Nanobody design against a Streptosporangium TIGR03086 family protein

The site on this TIGR03086 family protein posed a mixed chemical problem. Its nonpolar side chains called for close packing, while the acidic groups and exposed loop backbone among them needed polar partners wherever a binder displaced water. All structures and outcomes here were predicted by a model, and real binding may differ.

Target sequence: MDVHSVAAMEFHELMREAAQGAVTVVEGVKPDSLGDPTPCDDWNVGALIEHLVTWAGHGSELAARKEPFDGTPYQADVAEQLERTAAAWGETGALEGTSYMAMAEMPSLVVAKLYLTELVVHGWDLARATGQEPVVSEELAAATLEAVTMTAEQGRAYGILGPEVTVPASASTLDRALAMSGRDPYPS

Starting nanobody: EVQLVESGGGVVQPGGSLRLSCAASGFTDGNLDSYWYRQAAGIERELIARIGYNGKTTYVDSVKGRFTISRDNSENTMYLQMNSLRAEDTGLYYCAKDPGSHWLFFIFIWGQGTLVTVSS

Backbone model:
């Protein structure tokens, strides 16, 4: 087994972890909470779940199969959809070549990392909004930080990503990723 | 193929109005976040207005109360109504779209721009 083969095997395991973590948080949401606010200013809990199923679920599954996606809202059982999504990224060839983020063509591995991060960051938003604690491995947190860092400069230059939040030197890798995205992981 | 086409720019006196259009072509825009940007000569492109997945609108302070972004999905078109125009509003106006992920701001498509000149 060479180093590249091990690295490729690990990515779809990270996608499976991220998907399972998101499912756990969604299943912990009470029906009474669907109207509650989230860290995403213009989304309540229900809208955030719909975004997750539509993009991190269905759009991501399409991307694993090299298909573009126009963002049409998609309804599905969250657990079933996210399991299909994670399985799709584990198929031979899914990480090779090019695919799409929405209608934009780019390397498949980049698309996969962006969708992985959709699950982790919005999983955290949902957990924060509903009083839950997300479980994110160090490896998954590191992959998330890489993806957010990759896009943060452009998002700030376009005026749509807020400034990086300052965190203490003791901050976890996940907290650093959230702070890079403009989120405050320390609400005190 | 897949593109955004801006129109409606022109020359207008201070205090005047213009309505810009951004027509999507080659795809049906349903639930993408949509933006208007402007670029004055020698300055970086700046965000001025956003209309989100759920229809909520956001504006930078310099245009609040004067500009209105709207969307007509049946015509696959987004609009920017510009009232009380000022000389500093002169520039190229671009529309842009992305998935609207609140952490990932990846503009996947830009228009070519339409020129607005505010001068007497």
């Amino acid at each position: 087994m060479d180093v590249h083969s091990v690295a490729a095997m690990e990515f779809h395991e990270l996608m499976r972890e991220a998907a399972q973590g998101a499912v756990t948080v969604v299943e912990g949401v009470k029906p009474d909470s669907l109207g509650d606010p989230t860290p995403c200013d213009d989304w309540n809990v229900g809208a955030l779940i719909e975004h997750l199923v539509t993009w991190a679920g269905h759009g991501s599954e399409l991307a694993a199969r090299k298909e573009p996606f126009d963002g049409t809202p998609y309804q599905a059982d969250v657990a079933e959809q996210l399991e299909r999504t994670a399985a799709a990224w584990g198929e031979t060839g899914a990480l090779e070549g090019t695919s799409y983020m929405a209608m934009a063509e780019m390397p498949s591995l980049v698309v996969a990392k962006l969708y992985l991060t959709e699950l982790v960051v919005h999983g955290w938003d949902l957990a924060r909004a509903t009083g839950q604690e997300p479980v994110v491995s160090e490896e998954l947190a590191a992959a998330t930080l890489e993806a957010v860092t990759m896009t943060a400069e452009q998002g700030r230059a376009y005026g749509i990503l807020g400034p990086e939040v300052t965190v203490p030197a003791s901050a976890s890798t996940l907290d650093r990723a959230l702070a890079m995205s403009g989120r405050d992981p320390y609400p005190s | 193929e897949v593109q955004l086409v801006e129109s409606g720019g022109g020359v207008v006196q201070p205090g005047g109005s213009l309505r810009l259009s951004c027509a999507a072509s080659g795809f049906t825009d349903g639930n993408l976040d949509s933006y208007w940007y402007r670029q004055a000569a020698g300055i970086e492109r700046e965000l001025i207005a956003r209309i989100g997945y759920n229809g909520k609108t956001t504006y930078v302070d310099s245009v609040k109360g004067r500009f209105t972004i709207s969307r007509d999905n049946s015509e696959n078109t987004m609009y920017l109504q510009m009232n009380s125009l000022r000389a500093e509003d002169t520039g190229l106006y671009y529309c842009a779209k992305d998935p609207g992920s609140h952490w990932l701001f990846f503009i996947f498509i830009w228009g070519q721009g339409t020129l607005v000149t505010v001068s007497s």

Numbering is sequential along each chain and follows no antibody scheme. At the start, the binder's CDR3 met the target's helices around L114 and E118, its CDR1 lay by target W55 and P73, and its CDR2 faced target D42. Each variant was built from, and compared with, the best design so far, called the working design.

The replacements D98→I, L104→Y and F108→Y were strongly disfavored by the calculation. Binder L104 had rested against target L114, and binder F108 against target A102 to A104. The tyrosines may have been too bulky or polar there, but no reliable complex emerged to show a cause.

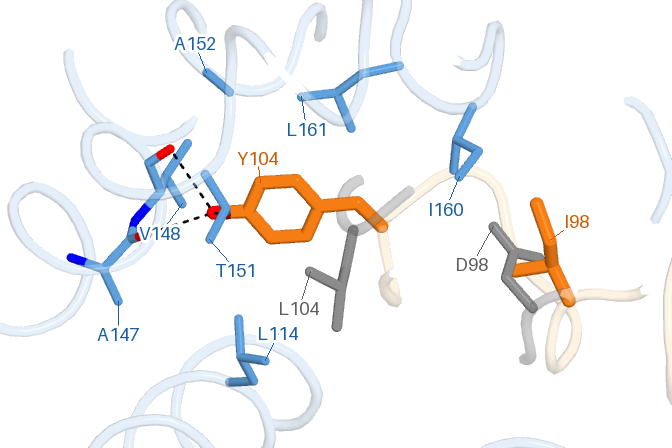
L104→Y and D98→I near target L114, V148 and I160, with old side chains gray, new ones orange and target residues blue. Each close-up shows one of several predicted models, with close polar atoms joined by dashes; the discussion ignores those that don't recur across predictions.

The calculation also strongly disfavored T28→D, Y53→R and W103→V. Binder W103 had packed against target L114, T117 and V121 while hydrogen bonding to target E118. Valine offers neither that reach nor a side-chain donor, though the variant could not be placed with confidence.

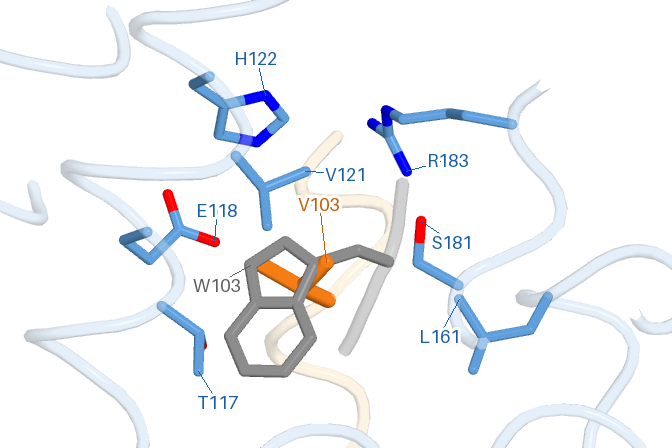
W103→V among target T117, E118, V121 and H122.

T28→H, N31→G and Y53→N were favored, and all three entered the working design. Binder N31 had leaned on target G71 and P73; now binder G30 and G31 both formed backbone hydrogen bonds with the backbone of target D70. Glycine's flexibility may have allowed the closer approach, although its effect was not isolated. Binder H28 only grazed target D70, and binder N53 gave up the tyrosine's hold on target E50.

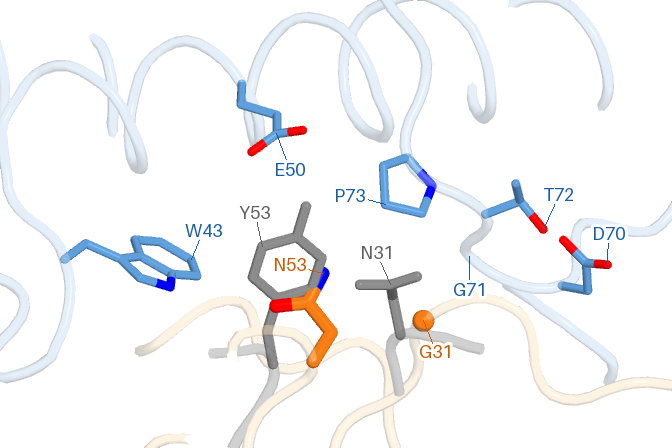
N31→G and Y53→N with target E50, D70, G71 and P73.

A variant with S101→G, H102→A and I107→F was heavily disfavored. Binder S101 had hydrogen bonded to target E118 and H122, and binder H102 to target D42. The smaller residues lost these bonds, the nanobody shifted, and its W103 left target E118, suggesting that this acidic region needed its polar partners.

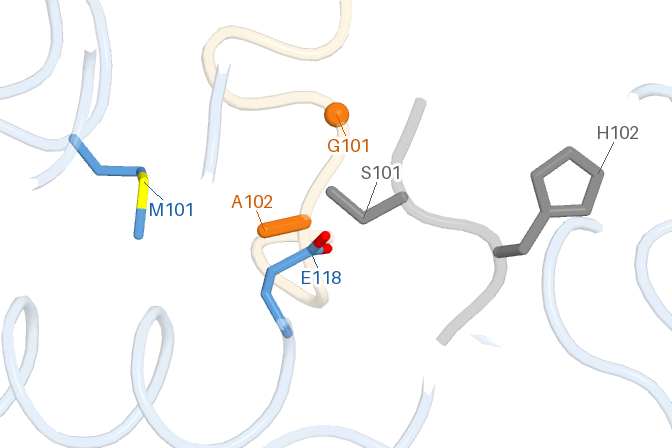
H102→A and S101→G by target M101 and E118, with the old binder laid onto the new pose.

F27→Y, L32→Y and G100→L were disfavored by a wide margin. Binder L100 reached target W55 and M101, but binder Y27 lost the phenylalanine's contact with target M103, and both backbone bonds to target D70 broke as the nanobody moved. The added bulk may have displaced the loops.

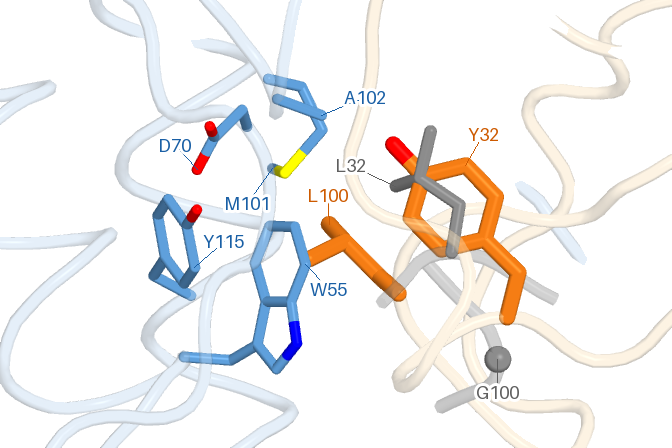
G100→L and L32→Y near target W55, D70 and M101.

The calculation strongly disfavored H28→Y, F105→Y and F106→L. Binder F105 had fitted against target G155, I160 and L161, whereas tyrosine merely brushed I160, perhaps because its hydroxyl suited that nonpolar patch poorly. Binder L106 gained packing on target T151 and Q154, but the backbone bonds to target D70 disappeared.

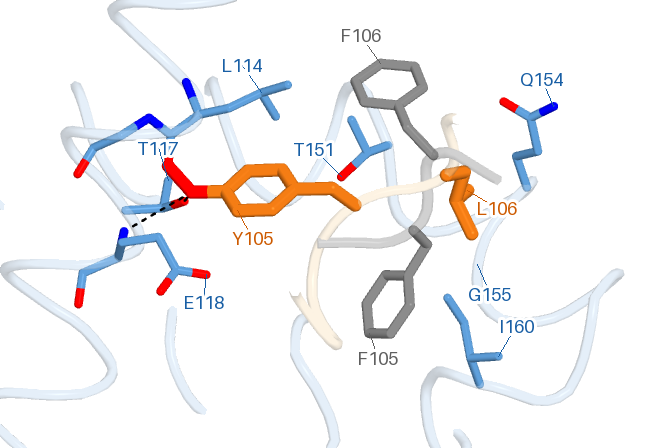
F105→Y and F106→L beside target T151, Q154, G155 and I160.

Together, F27→M, K56→R and F105→M were disfavored. Binder R56 added a hydrogen bond to the backbone of target D41. In the shifted complex, however, the methionines abandoned the phenylalanines' sites at target M103 and I160, with binder M105 moving to target M101, Y115 and E118. The pairing with target D70 was also lost.

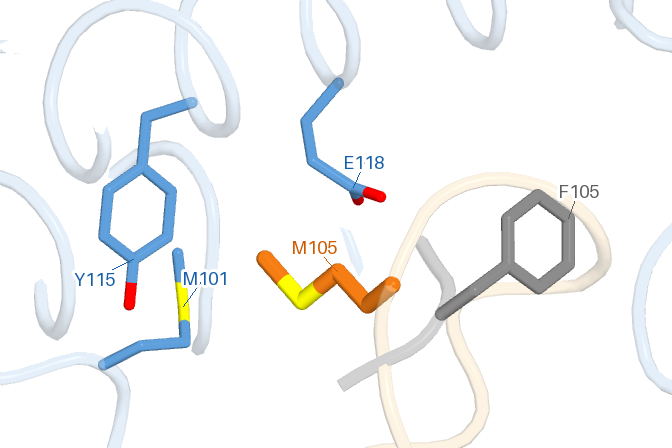
F105→M with target M101, Y115 and E118, the old binder overlaid on the new pose.

G31→N, P99→I and W103→R were neither favored nor disfavored, so the working design stayed unchanged. Binder N31 lost the bond to target D70. Binder R103 left the tryptophan's helical site, forming a salt bridge with target D42 and a hydrogen bond to the backbone of target D41. This charge pairing may have offset the losses in a rearranged interface.

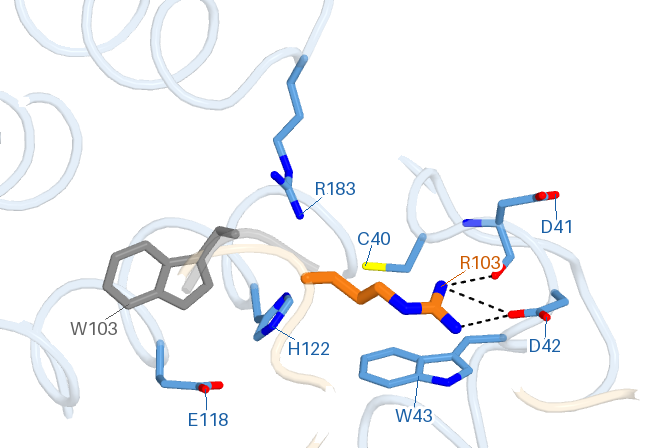
W103→R with target D41, D42, W43 and E118.

The combination H28→T, G31→D and F108→I was strongly disfavored. Binder D31 made only glancing contacts, and the backbone bonds to target D70 vanished, possibly through reduced flexibility or repulsion between the aspartates. Binder I108 touched only target A102, where phenylalanine had spanned A102 to A104.

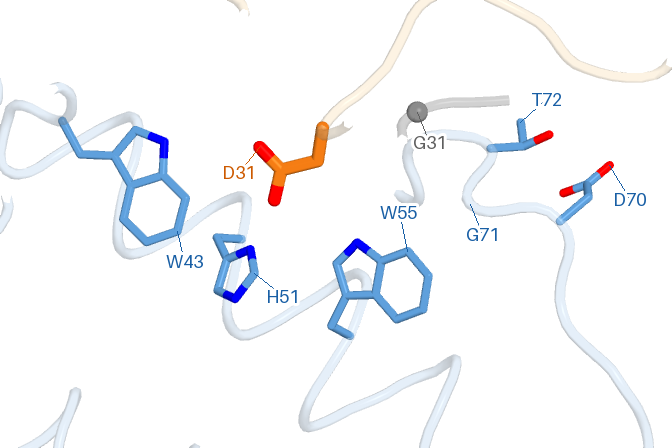
G31→D near target W55, D70 and G71.

The calculation disfavored G31→N, W103→N and L104→P. Binder N103 hydrogen bonded to target E118 and H122 but lacked the tryptophan's broad nonpolar contact. Binder P104 met target V148 in place of M101 and L114, and the repositioned nanobody released target D70. The polar bonds apparently could not compensate.

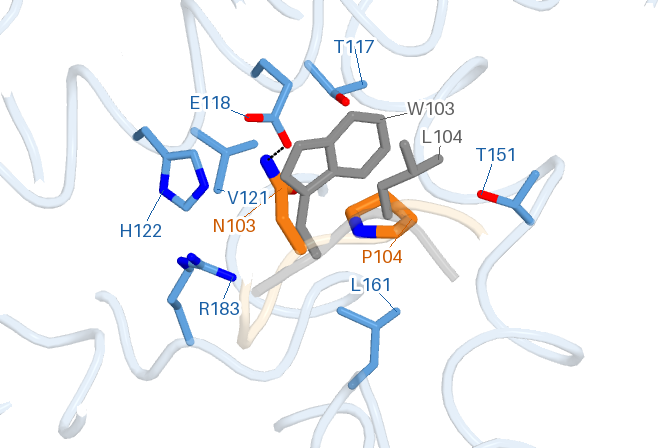
W103→N and L104→P among target E118, V121, H122 and T151.

G30→L, L32→S and F108→W proved heavily disfavored. Binder L30 traded the backbone bond with target D70 for packing on target P73, while binder S32 lost the leucine's contact with target W55, probably being too small and polar. Binder W108 covered target A102 and M103 but no longer A104, and the nanobody shifted.

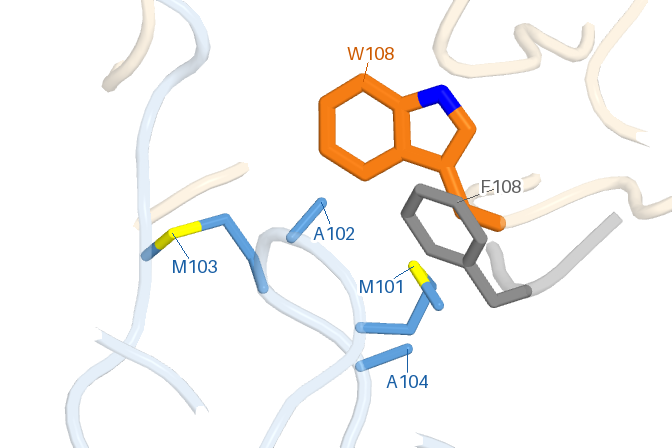
F108→W beside target M101 to A104.

A variant carrying H28→Y, D29→K and G30→S was strongly disfavored. Binder Y28 settled along target G71 to P73, but binder K29 and S30 found no steady partner. The displaced CDR1 lost its bonds to target D70 and former packing on target W55 and M103, which the new aromatic contact seemingly did not repay.

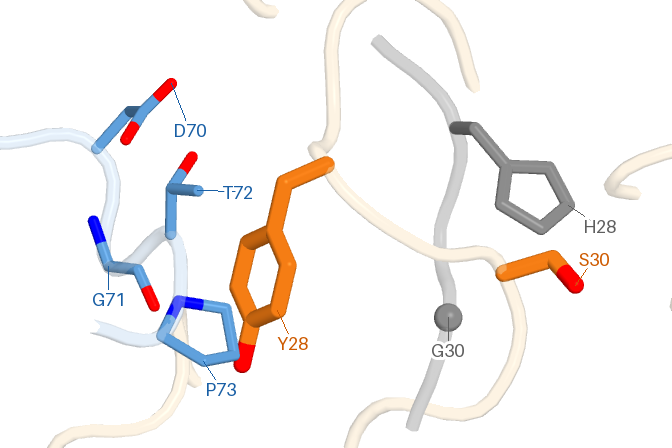
H28→Y and G30→S by target D70 to P73, with the old binder superimposed on the new pose.

The calculation favored K56→R, F106→V and I107→F, and all three were carried forward. Binder F106 had only skimmed target Q154, whereas valine nestled against target M101, M106 and L114, a plausible match for a compact nonpolar group. Binder R56 bonded to the backbone of target D41. Binder F107 lost the packing on target Y158, and binder F108 moved to target I160 as binder I109 took over target M103. R56 and F107 had each appeared in disfavored variants, so credit could not be assigned to any one replacement.

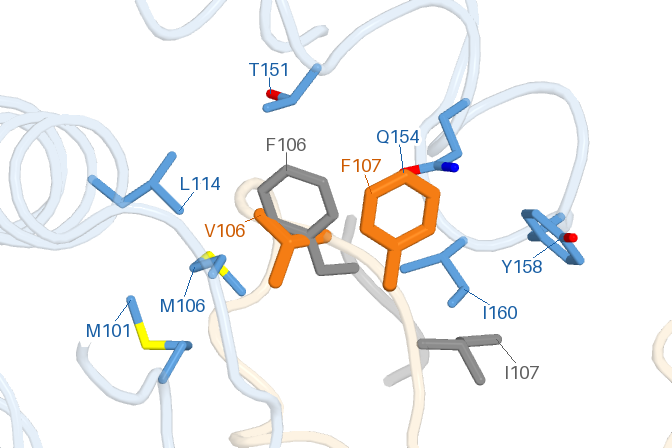
F106→V and I107→F with target M101, M106, L114 and Y158.

D98→G, S101→G and H102→A were strongly disfavored against the new working design. Binder A102 still touched target C40 and W43, but the serine's bond to target E118 and the histidine's to target D42 were gone. The nanobody moved, its W103 meeting target H51 and W55. Extra glycines may also have loosened CDR3.

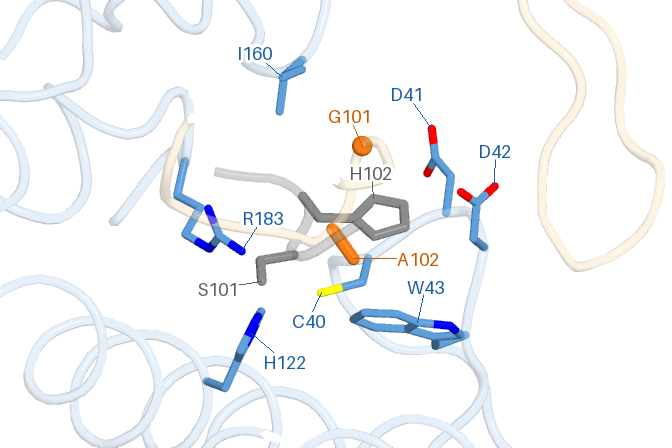
H102→A and S101→G near target C40, D42, W43 and H122.

The calculation heavily disfavored W103→L, L104→N and F105→P. Binder L103 touched only target L114 and could not supply the indole's hydrogen bond to target E118, while binder N104 left target L114 for T151. Binder P105 kept contact with target G155 and I160, though proline may have distorted the loop.

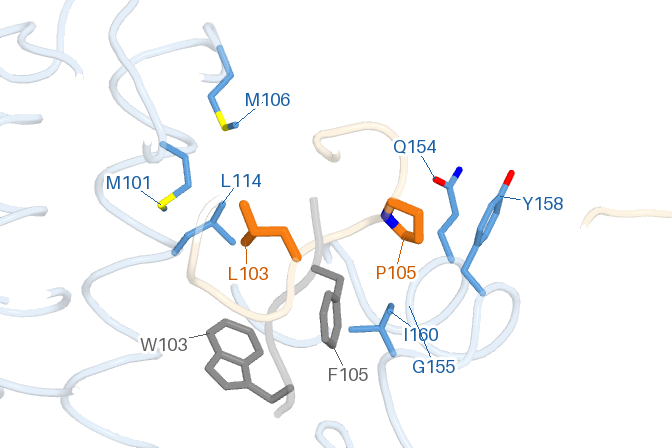
W103→L and F105→P with target L114, G155 and I160, the old binder laid onto the new pose.

H28→D, D98→E and V106→T were disfavored by a large margin. Threonine resembles valine in shape, yet binder T106 lost the packing on target M101, M106 and L114, suggesting that a hydroxyl was unwelcome there. Binder D28 brought negative charge near target D70, whose backbone bonds broke. Binder E98 remained peripheral.

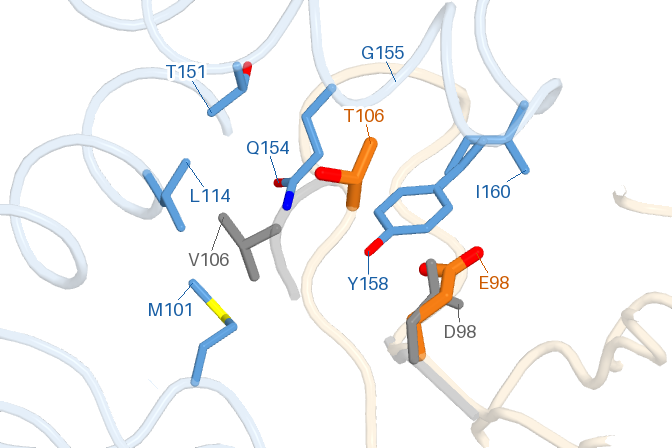
V106→T and D98→E near target M101, L114, T151 and I160.

The replacements G31→L, N54→G and D98→E were strongly disfavored. Binder G31 had bonded to the backbone of target D70, and binder N54 to that of target D42. Both links may have suffered, but without a dependable predicted complex the cause stayed unresolved.

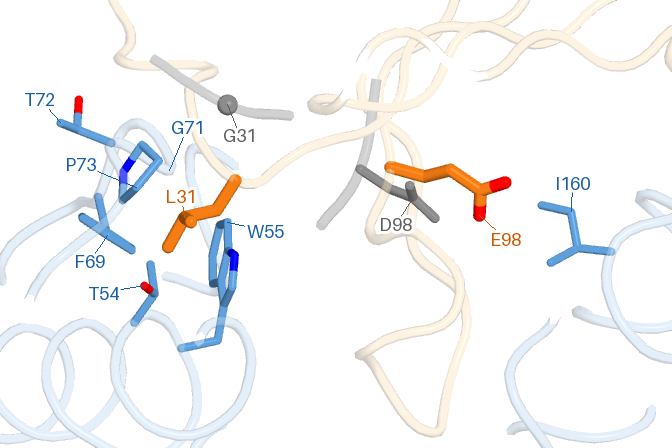
G31→L and D98→E with target W55, G71, P73 and I160, the variant laid onto the earlier design's pose.

The best design overall carried T28→H, N31→G, Y53→N, K56→R, F106→V and I107→F. The calculation strongly favored it over the start and predicted its interface with confidence.

Final nanobody: EVQLVESGGGVVQPGGSLRLSCAASGFHDGGLDSYWYRQAAGIERELIARIGNNGRTTYVDSVKGRFTISRDNSENTMYLQMNSLRAEDTGLYYCAKDPGSHWLFVFFIWGQGTLVTVSS

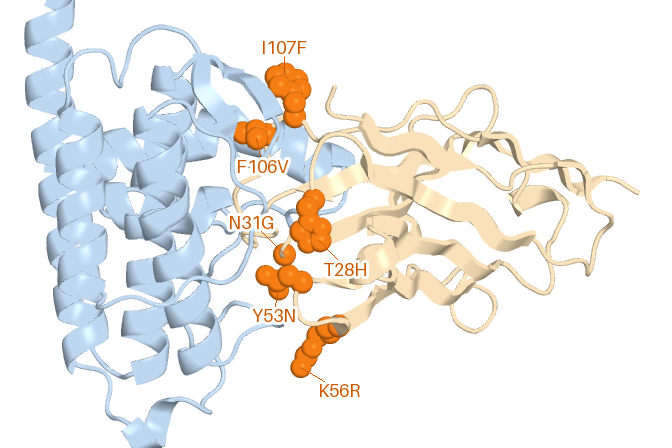
The final complex, with the target pale blue, the binder pale orange and side chains that differ from the start as orange spheres.

The predictions favored a CDR3 that paired hydrogen bonding with nonpolar packing. Binder S101 and H102 supplied polar partners for target E118 and D42, and binder W103 both covered the target helices and bonded to E118. Binder L104, F105 and compact V106 matched the nonpolar surfaces around target L114, I160 and M106. In the binder's CDR1, the preferred arrangement had G30 and G31 against the backbone of target D70, flanked by hydrophobic F27 and L32. Binder R50, N54 and R56 offered positive charge or donors to target D41 and D42, while binder Y37 and W110, never varied, rested on target Y158.

Because replacements came in groups, these preferences remained inferences. The calculation generally disfavored variants that enlarged the binder's glycines at 30 and 31, stripped the polar side chains from 101 and 102, or put polar groups at 32 and 104 to 106. It tolerated the loss of binder W103 only in the variant where arginine found a salt bridge to target D42, and that brought no predicted gain.